Researcher: The target is an LpdD-like chaperone-like domain-containing protein from Bifidobacterium, possibly just one domain of it.

Target sequence: MEDMMEFGKEECGVQVRALLERQGADVLVQLVGGDVPHYGVIVTVDRAGEARSIALPSRPGHVHQETAIAEPFALRLHAALLPPGTRSDTKPDAKLGVKSGVNEKSKEGEKGVTASPLASGNVMVASGVHVNAITPKQMRAVFRMCERLGERAADWLERHPVDALEEVFASSSDTGSERIGRE

Starting minibinder, 72 residues: SESKEFVEFFNQLFKLYKKLMKLKKSGKLNEKEKEKIRKELIKLVKKYSKKIKDKKDLAKLMIFYAFLMSQL

The two are predicted to dock like this:
């Protein structure tokens, strides 16, 4: 029913919009704004939470600040697609889990439950927010707007969950379903 | 949400962003220049992580930091 949403914000003379579209359980968002519409980066986050990004062609010397915006946005939407009660935002505990000099990936293998929950769908964010001669104040505003739009999109997704579609493979004999009257 | 320290750290990150853009545009971003920028980024994080007490503010700045590191 509601598979298309738009969220918008304007600060410091810069407008940003998040155009959200569902396809089944998957979510696509386009972050659009600034002076020159384009696509600078695509970020994907799969159901397991693995993020990947692709920088699209751009003019020489252009640095893709869209990655700094699109990846946190995509990860927030991924978290909103996790099953309820598996989100880690219920309460920050005493220690941050930050050990001196310890990288994070070694903690996964030690603490028992290794199976990560799966989100209901994949997330893709295409970002094209470009401001000519961006100032520090404008860049802070873009980061802030995208954070707020991500919160609104995530909240909307949490309130309108859909289940992941299951794959059905036509393989192996199915002896259980034929018990009823054949033979 | 914009304390004096938040704005100071952000502005320092922005100066490094501009330096990075200039080096990329001129084709002078070699491994020596990358290492100089990495060292400056680490120095800034050490300085401001002690000054910024709001965890959410620090996390926002670390996003910009991570972006800059990814360009090196």
């Amino acid at each position: 029913m509601e598979d298309m949403m738009e969220f918008g914000k304007e600060e410091c003379g810069v407008q940003v919009r998040a155009l959200l579209e569902r396809q089944g359980a998957d979510v696509l968002v386009q972050l659009v704004g600034g002076d020159v519409p384009h696509y600078g980066v695509i970020v994907t986050v799969d159901r397991a939470g693995e993020a990947r990004s692709i920088a699209l062609p751009s003019r020489p010397g252009h640095v893709h600040q869209e990655t700094a915006i699109a990846e946190p946005f995509a990860l927030r939407l991924h978290a909103a697609l996790l099953p309820p009660g598996t989100r880690s935002d219920t309460k920050p505990d005493a220690k941050l889990g930050v050990k001196s000099g310890v990288n994070e990936k070694s903690k996964e293998g030690e603490k028992g439950v290794t199976a990560s929950p799966l989100a209901s769908g994949n997330v893709m964010v295409a970002s094209g927010v470009h401001v000519n001669a961006i100032t520090p104040k404008q860049m802070r505003a873009v980061f802030r707007m995208c954070e707020r739009l991500g919160e609104r999109a995530a909240d909307w997704l949490e309130r309108h969950p859909v289940d992941a579609l299951e794959e059905v493979f036509a393989s192996s004999s199915d002896t259980g379903s034929e018990r009823i009257g054949r033979e | 949400s914009e304390s004096k320290e938040f704005v100071e750290f952000f502005n320092q990150l922005f100066k490094l962003y501009k330096k990075l853009m200039k080096l990329k545009k001129s084709g002078k971003l070699n491994e020596k220049e990358k290492e100089k920028i990495r060292k400056e980024l680490i120095k800034l994080v050490k300085k401001y992580s002690k000054k910024i007490k709001d965890k959410k503010d620090l996390a926002k700045l670390m996003i910009f930091y991570a972006f800059l590191m990814s360009q090196l």

What is the site like?

Modeller: It includes a target loop around R59 to H64, a helical stretch from Q65 to P72, and a mostly helical region from I134 to E151. The starting binder has no reliable predicted placement on the target. All structures and outcomes here are computed predictions, not laboratory measurements.

Researcher: What does L13Q do, in the binder's first helix?

Modeller: Predicted binding is about the same. Glutamine makes the position polar but finds no consistent partner on the target, and the starting design is kept.

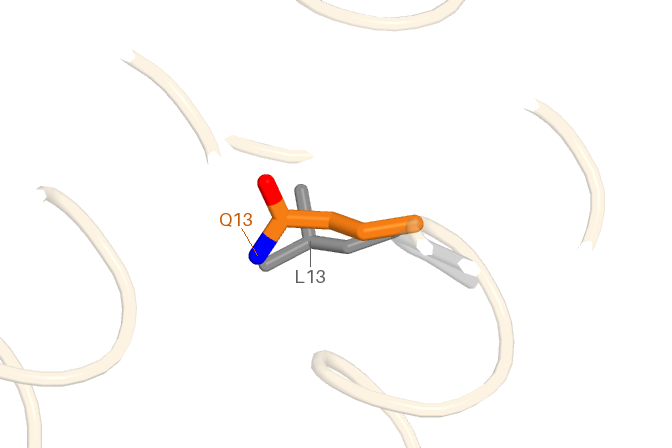
Binder replacement L13Q, with the old side chain gray and the new one orange; target residues, blue in close-ups, are too distant to draw here. Dashes in these pictures mark polar contacts in a single prediction; the text counts only contacts that most of the models share.

Researcher: And F10L, in the same helix?

Modeller: This candidate is expected to be a weaker binder than the start. Leucine offers less nonpolar surface than phenylalanine, but neither design is placed reliably enough to identify a lost contact. F10 stays.

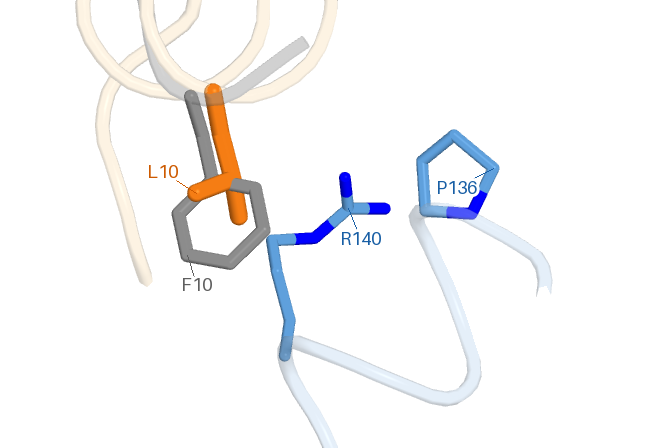
F10L near target P136 and R140, with the old binder laid onto the new pose.

Researcher: What about Y17F in the first helix together with F64Q in the third?

Modeller: The pair is expected to make a weaker binder and is dropped. One replacement removes a hydroxyl, and the other trades an aromatic ring for a polar amide. The placement remains uncertain, and either could be responsible.

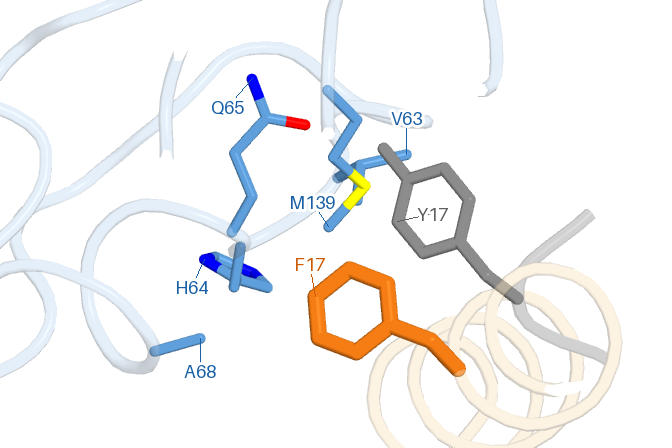
Y17F with target V63, H64, Q65, A68 and M139.

Researcher: How does F67Y fare, in the third helix?

Modeller: A weaker binder is expected, so F67 remains. The added hydroxyl could be costly to bury, though there is no dependable pose to check that against.

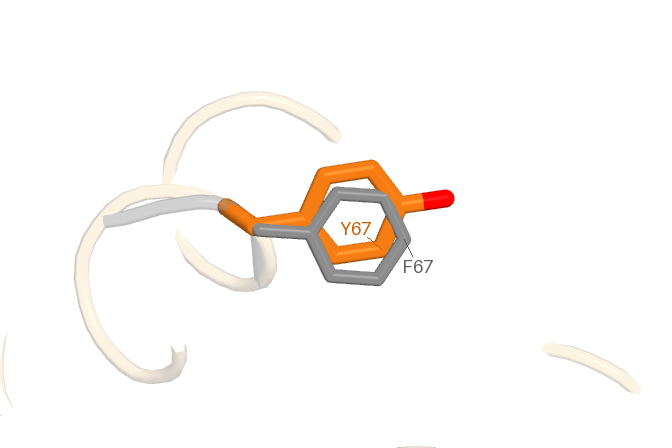
F67Y with the old binder laid onto the new pose and no target residue near enough to draw.

Researcher: Binder E2 sits in a loop at the start of the chain. What happens with E2L?

Modeller: It is expected to be a weaker binder and is set aside. Leucine exchanges a negative charge for a hydrophobic group, but the contacts are too uncertain to explain the result.

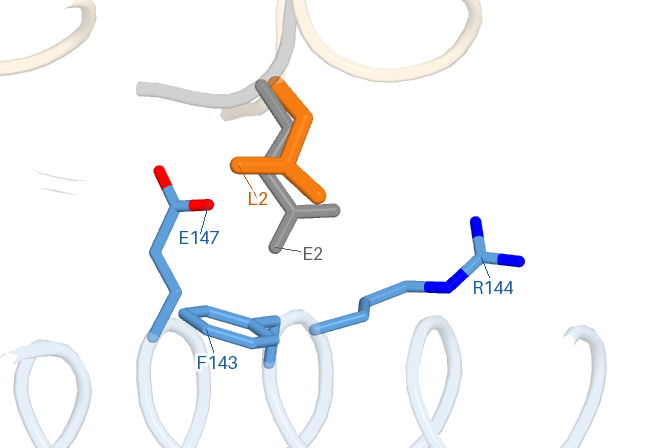
E2L near target F143, R144 and E147, with the old binder overlaid on the new pose.

Researcher: And E2D?

Modeller: That too is expected to be a weaker binder than the start. Aspartate keeps the charge on a shorter side chain, so reach may matter, although neither pose is trustworthy.

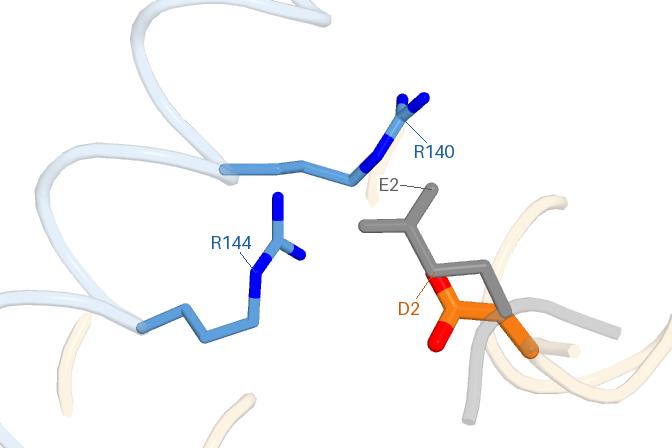
E2D with target R140 and R144.

Researcher: What about E2P?

Modeller: Again the prediction is a weaker binder, and glutamate stays. Proline removes the charge and restricts the backbone, but without a settled placement the cause is unclear.

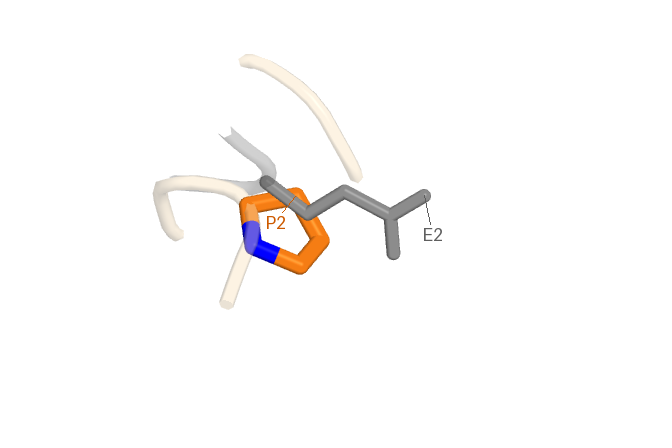
E2P with the old binder overlaid on the new pose and no target residue within drawing range.

Researcher: What does N11D do, in the first helix?

Modeller: Expected binding is essentially unchanged. The new aspartate forms a salt bridge with target R140, where the asparagine had no reliable contacts to compare. A plausible charge pair need not bring a net gain, and the start remains the best design so far.

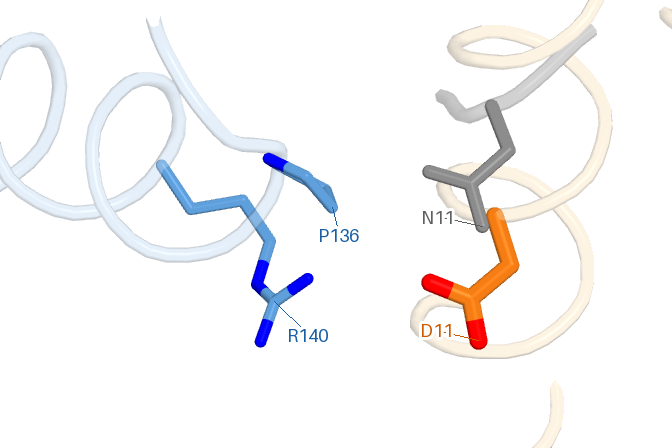
N11D with target P136 and R140.

Researcher: And V7Y with F14Q, both in that helix?

Modeller: This candidate is expected to be a weaker binder, so neither is kept. Position 7 gains a bulky ring while position 14 loses one. With no dependable pose before or after, contacts cannot explain the decline.

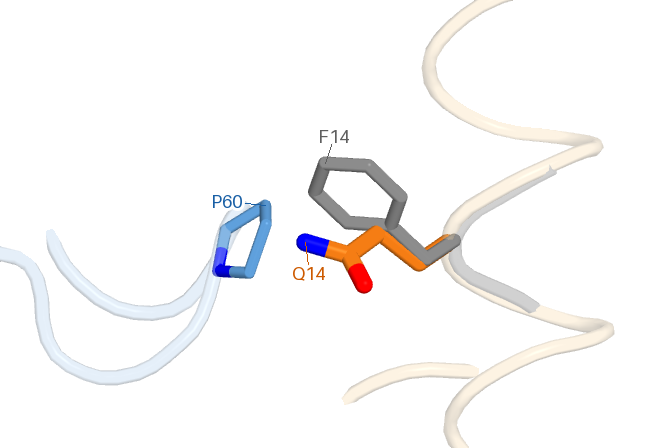
F14Q near target P60, with the old binder laid onto the new pose.

Researcher: What about M21E in the first helix with A66K in the third?

Modeller: Together they are expected to give a much stronger binder. The previously uncertain placement becomes defined: binder E21 rests against target V63, while binder K66 has no consistent partner. Adding charges at two nonpolar positions may favor one orientation, but neither replacement can be credited alone. Both are carried forward.

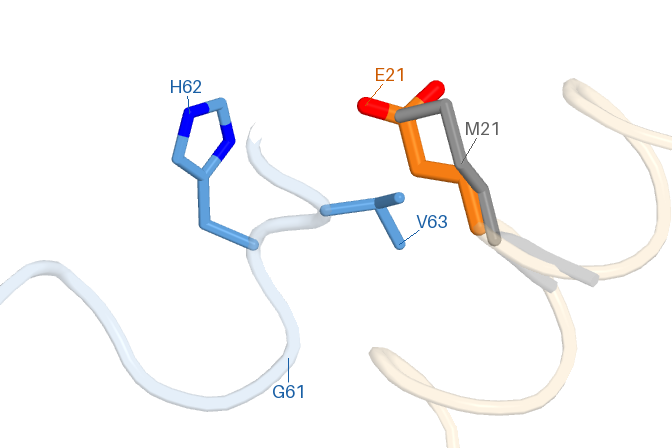
M21E with target G61, H62 and V63.

Researcher: On that design, what does K60R do in the third helix?

Modeller: It is expected to be a stronger binder and becomes the best design so far. The lysine already lies against target E147 and forms a salt bridge with it, and arginine does the same. Its broad guanidinium group may meet the carboxylate with better geometry, though the unchanged contacts do not establish that.

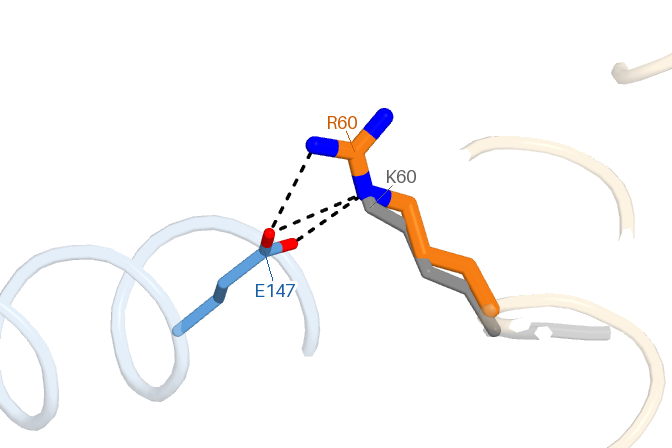
K60R with target E147.

Researcher: And A59K, next door?

Modeller: Predicted binding stays level. Neither alanine nor lysine engages the target consistently. Elsewhere, binder E2 and F6 settle against target R140, and binder F10 against target P136, without a net benefit. A59 is retained.

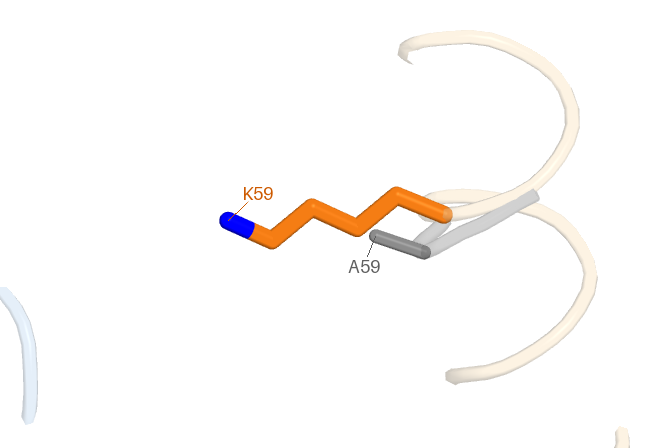
A59K, with no target residue close enough to show.

Researcher: How do V7I and K25E fare together, in the first helix?

Modeller: This is expected to be a comparable binder, and the pair is not adopted. Isoleucine leans on target R140 just as valine does. Binder position 25 trades contact with target G61 for a salt bridge to target R59. Both replacements may be tolerated, or their effects may cancel.

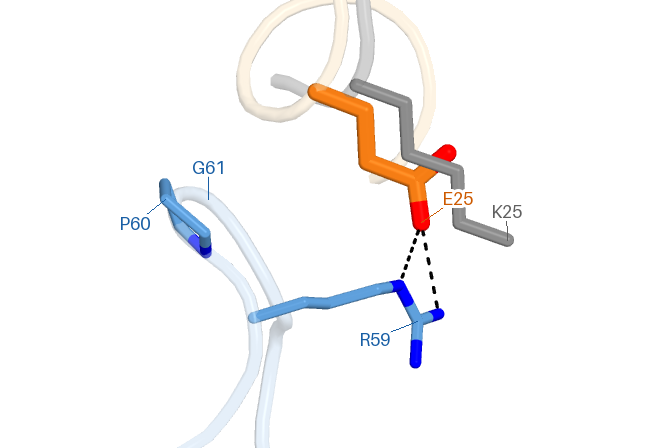
K25E with target R59, P60 and G61.

Researcher: What about F14L on its own?

Modeller: A much weaker binder is expected. In the best design so far, this first-helix ring nestles against target I134, T135, P136 and M139. With leucine, the binder can no longer be placed reliably. Hydrophobicity alone seems insufficient, and the patch probably needs the broad, flat face of phenylalanine, which stays.

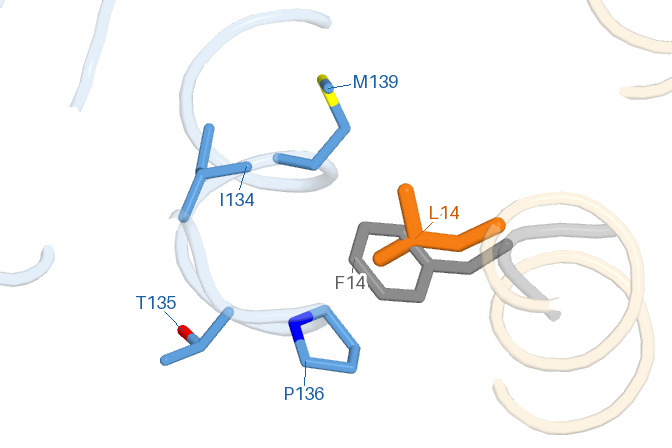
F14L with target I134, T135, P136 and M139.

Researcher: Back in the binder's opening loop, what does E2Q do?

Modeller: It is expected to be a far weaker binder and is discarded. Glutamate forms salt bridges with target R140 and R144, whereas glutamine only grazes them. The two side chains are nearly the same size, which points to charge. The earlier aspartate result, on the starting design, suggests that length matters too.

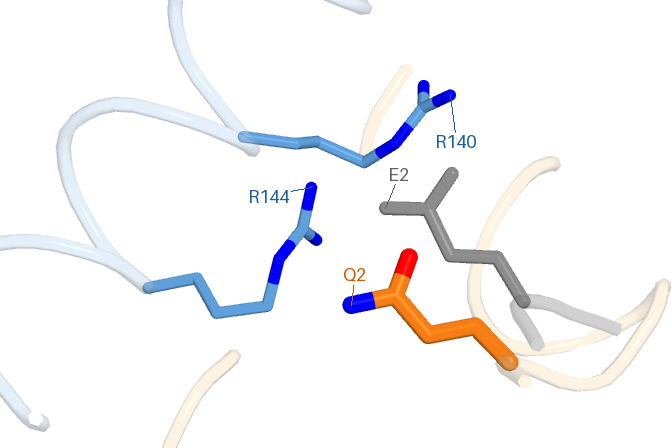
E2Q with target R140 and R144.

Researcher: And I63W, in the third helix?

Modeller: No real change in binding is predicted. Isoleucine touches target P72, while tryptophan spreads across target E71, P72, L75, P92 and L96. Binder E2 and F6 also gain contact with target R140. However, binder R60 loses its packing against target E147, and binder K56 comes near the similarly charged target R148. Those costs may offset the gains, and I63 stays.

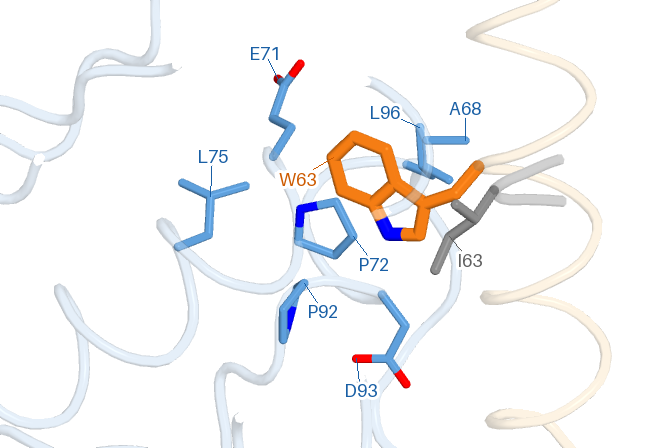
I63W with target residues including E71, P72, L75, P92 and L96.

Researcher: What does L13Q do when made on the best design so far?

Modeller: Here it is expected to be a much stronger binder, and the replacement is kept. Leucine has no lasting target contact, but glutamine hydrogen-bonds to target Q65. Binder E2 gains packing against target R140 and R144, and binder F10 gains target P136 while losing F143. Binder Y17 gives up contact with target V63 and a hydrogen bond to Q65. The same replacement made little difference at the start, so it probably helps only once the binder is positioned to bring the amide to its partner.

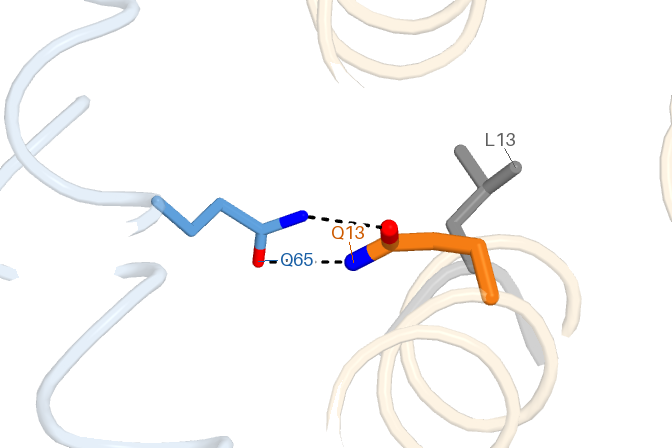
L13Q with target Q65.

Researcher: What about N11L with K25I, both in the first helix?

Modeller: That candidate is expected to be a far weaker binder. Leucine sits against target P136, which asparagine only brushes, but isoleucine loses the lysine's contact with target H62. Losing that hold on the loop may matter, as may exposing more hydrophobic surface, but the two replacements cannot be separated. Neither is kept.

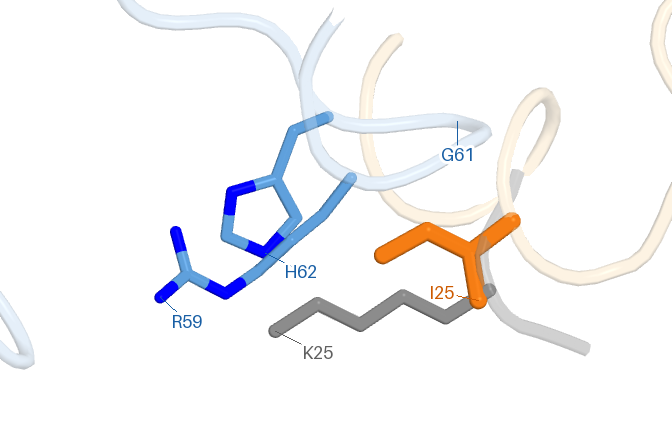
K25I with target R59, G61 and H62.

Researcher: Which design is best overall?

Modeller: The one carrying L13Q, M21E, K60R and A66K. It has a confidently predicted interface and is expected to be a much stronger binder than the start.

Final sequence: SESKEFVEFFNQQFKLYKKLEKLKKSGKLNEKEKEKIRKELIKLVKKYSKKIKDKKDLARLMIFYKFLMSQL

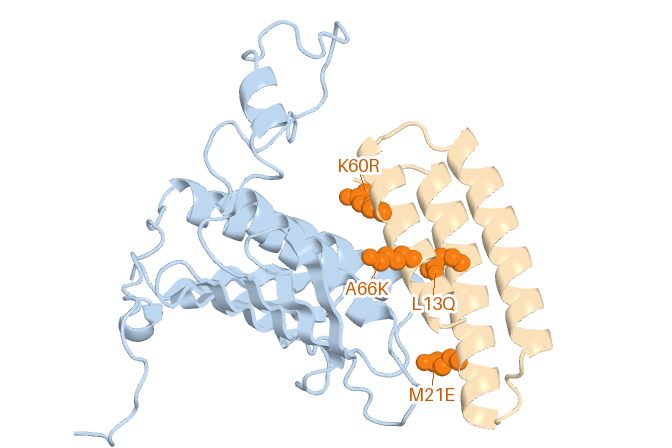
The whole final complex, with the target pale blue, the binder pale orange and the side chains that differ from the start as orange spheres.

Researcher: What does this target want from a binder?

Modeller: The predictions favor aromatic packing supported by well-placed polar groups. From the binder's first helix, F14 covers target I134, T135, P136 and M139, and F10 meets target P136, M139 and R140. From the third, F64 lies against target Q65 and F143, and F67 against target V63 to Q65 and A68. The case for phenylalanine is clearest at position 14, while position 64 was changed only as part of a pair.

Among charges, they favor glutamate at binder position 2 for target R140 and R144, and arginine at 60 for target E147. In the final model, binder K56 also pairs with target E151, and binder K66 with target E71. Binder E21 and K66 are best kept together, since their contributions were never separated. Once the binder is seated, glutamine is favored at 13 to hydrogen-bond with target Q65, whose backbone also bonds to binder Y17. Binder K24 and K25 hold the target loop at G61 and H62.

The predictions argue against leucine at binder positions 10 or 14, tyrosine at 67, neutralizing or shortening E2, and combining N11L with K25I. They also give no reason to add bulk at 63, where touching more of the target leaves expected binding about the same.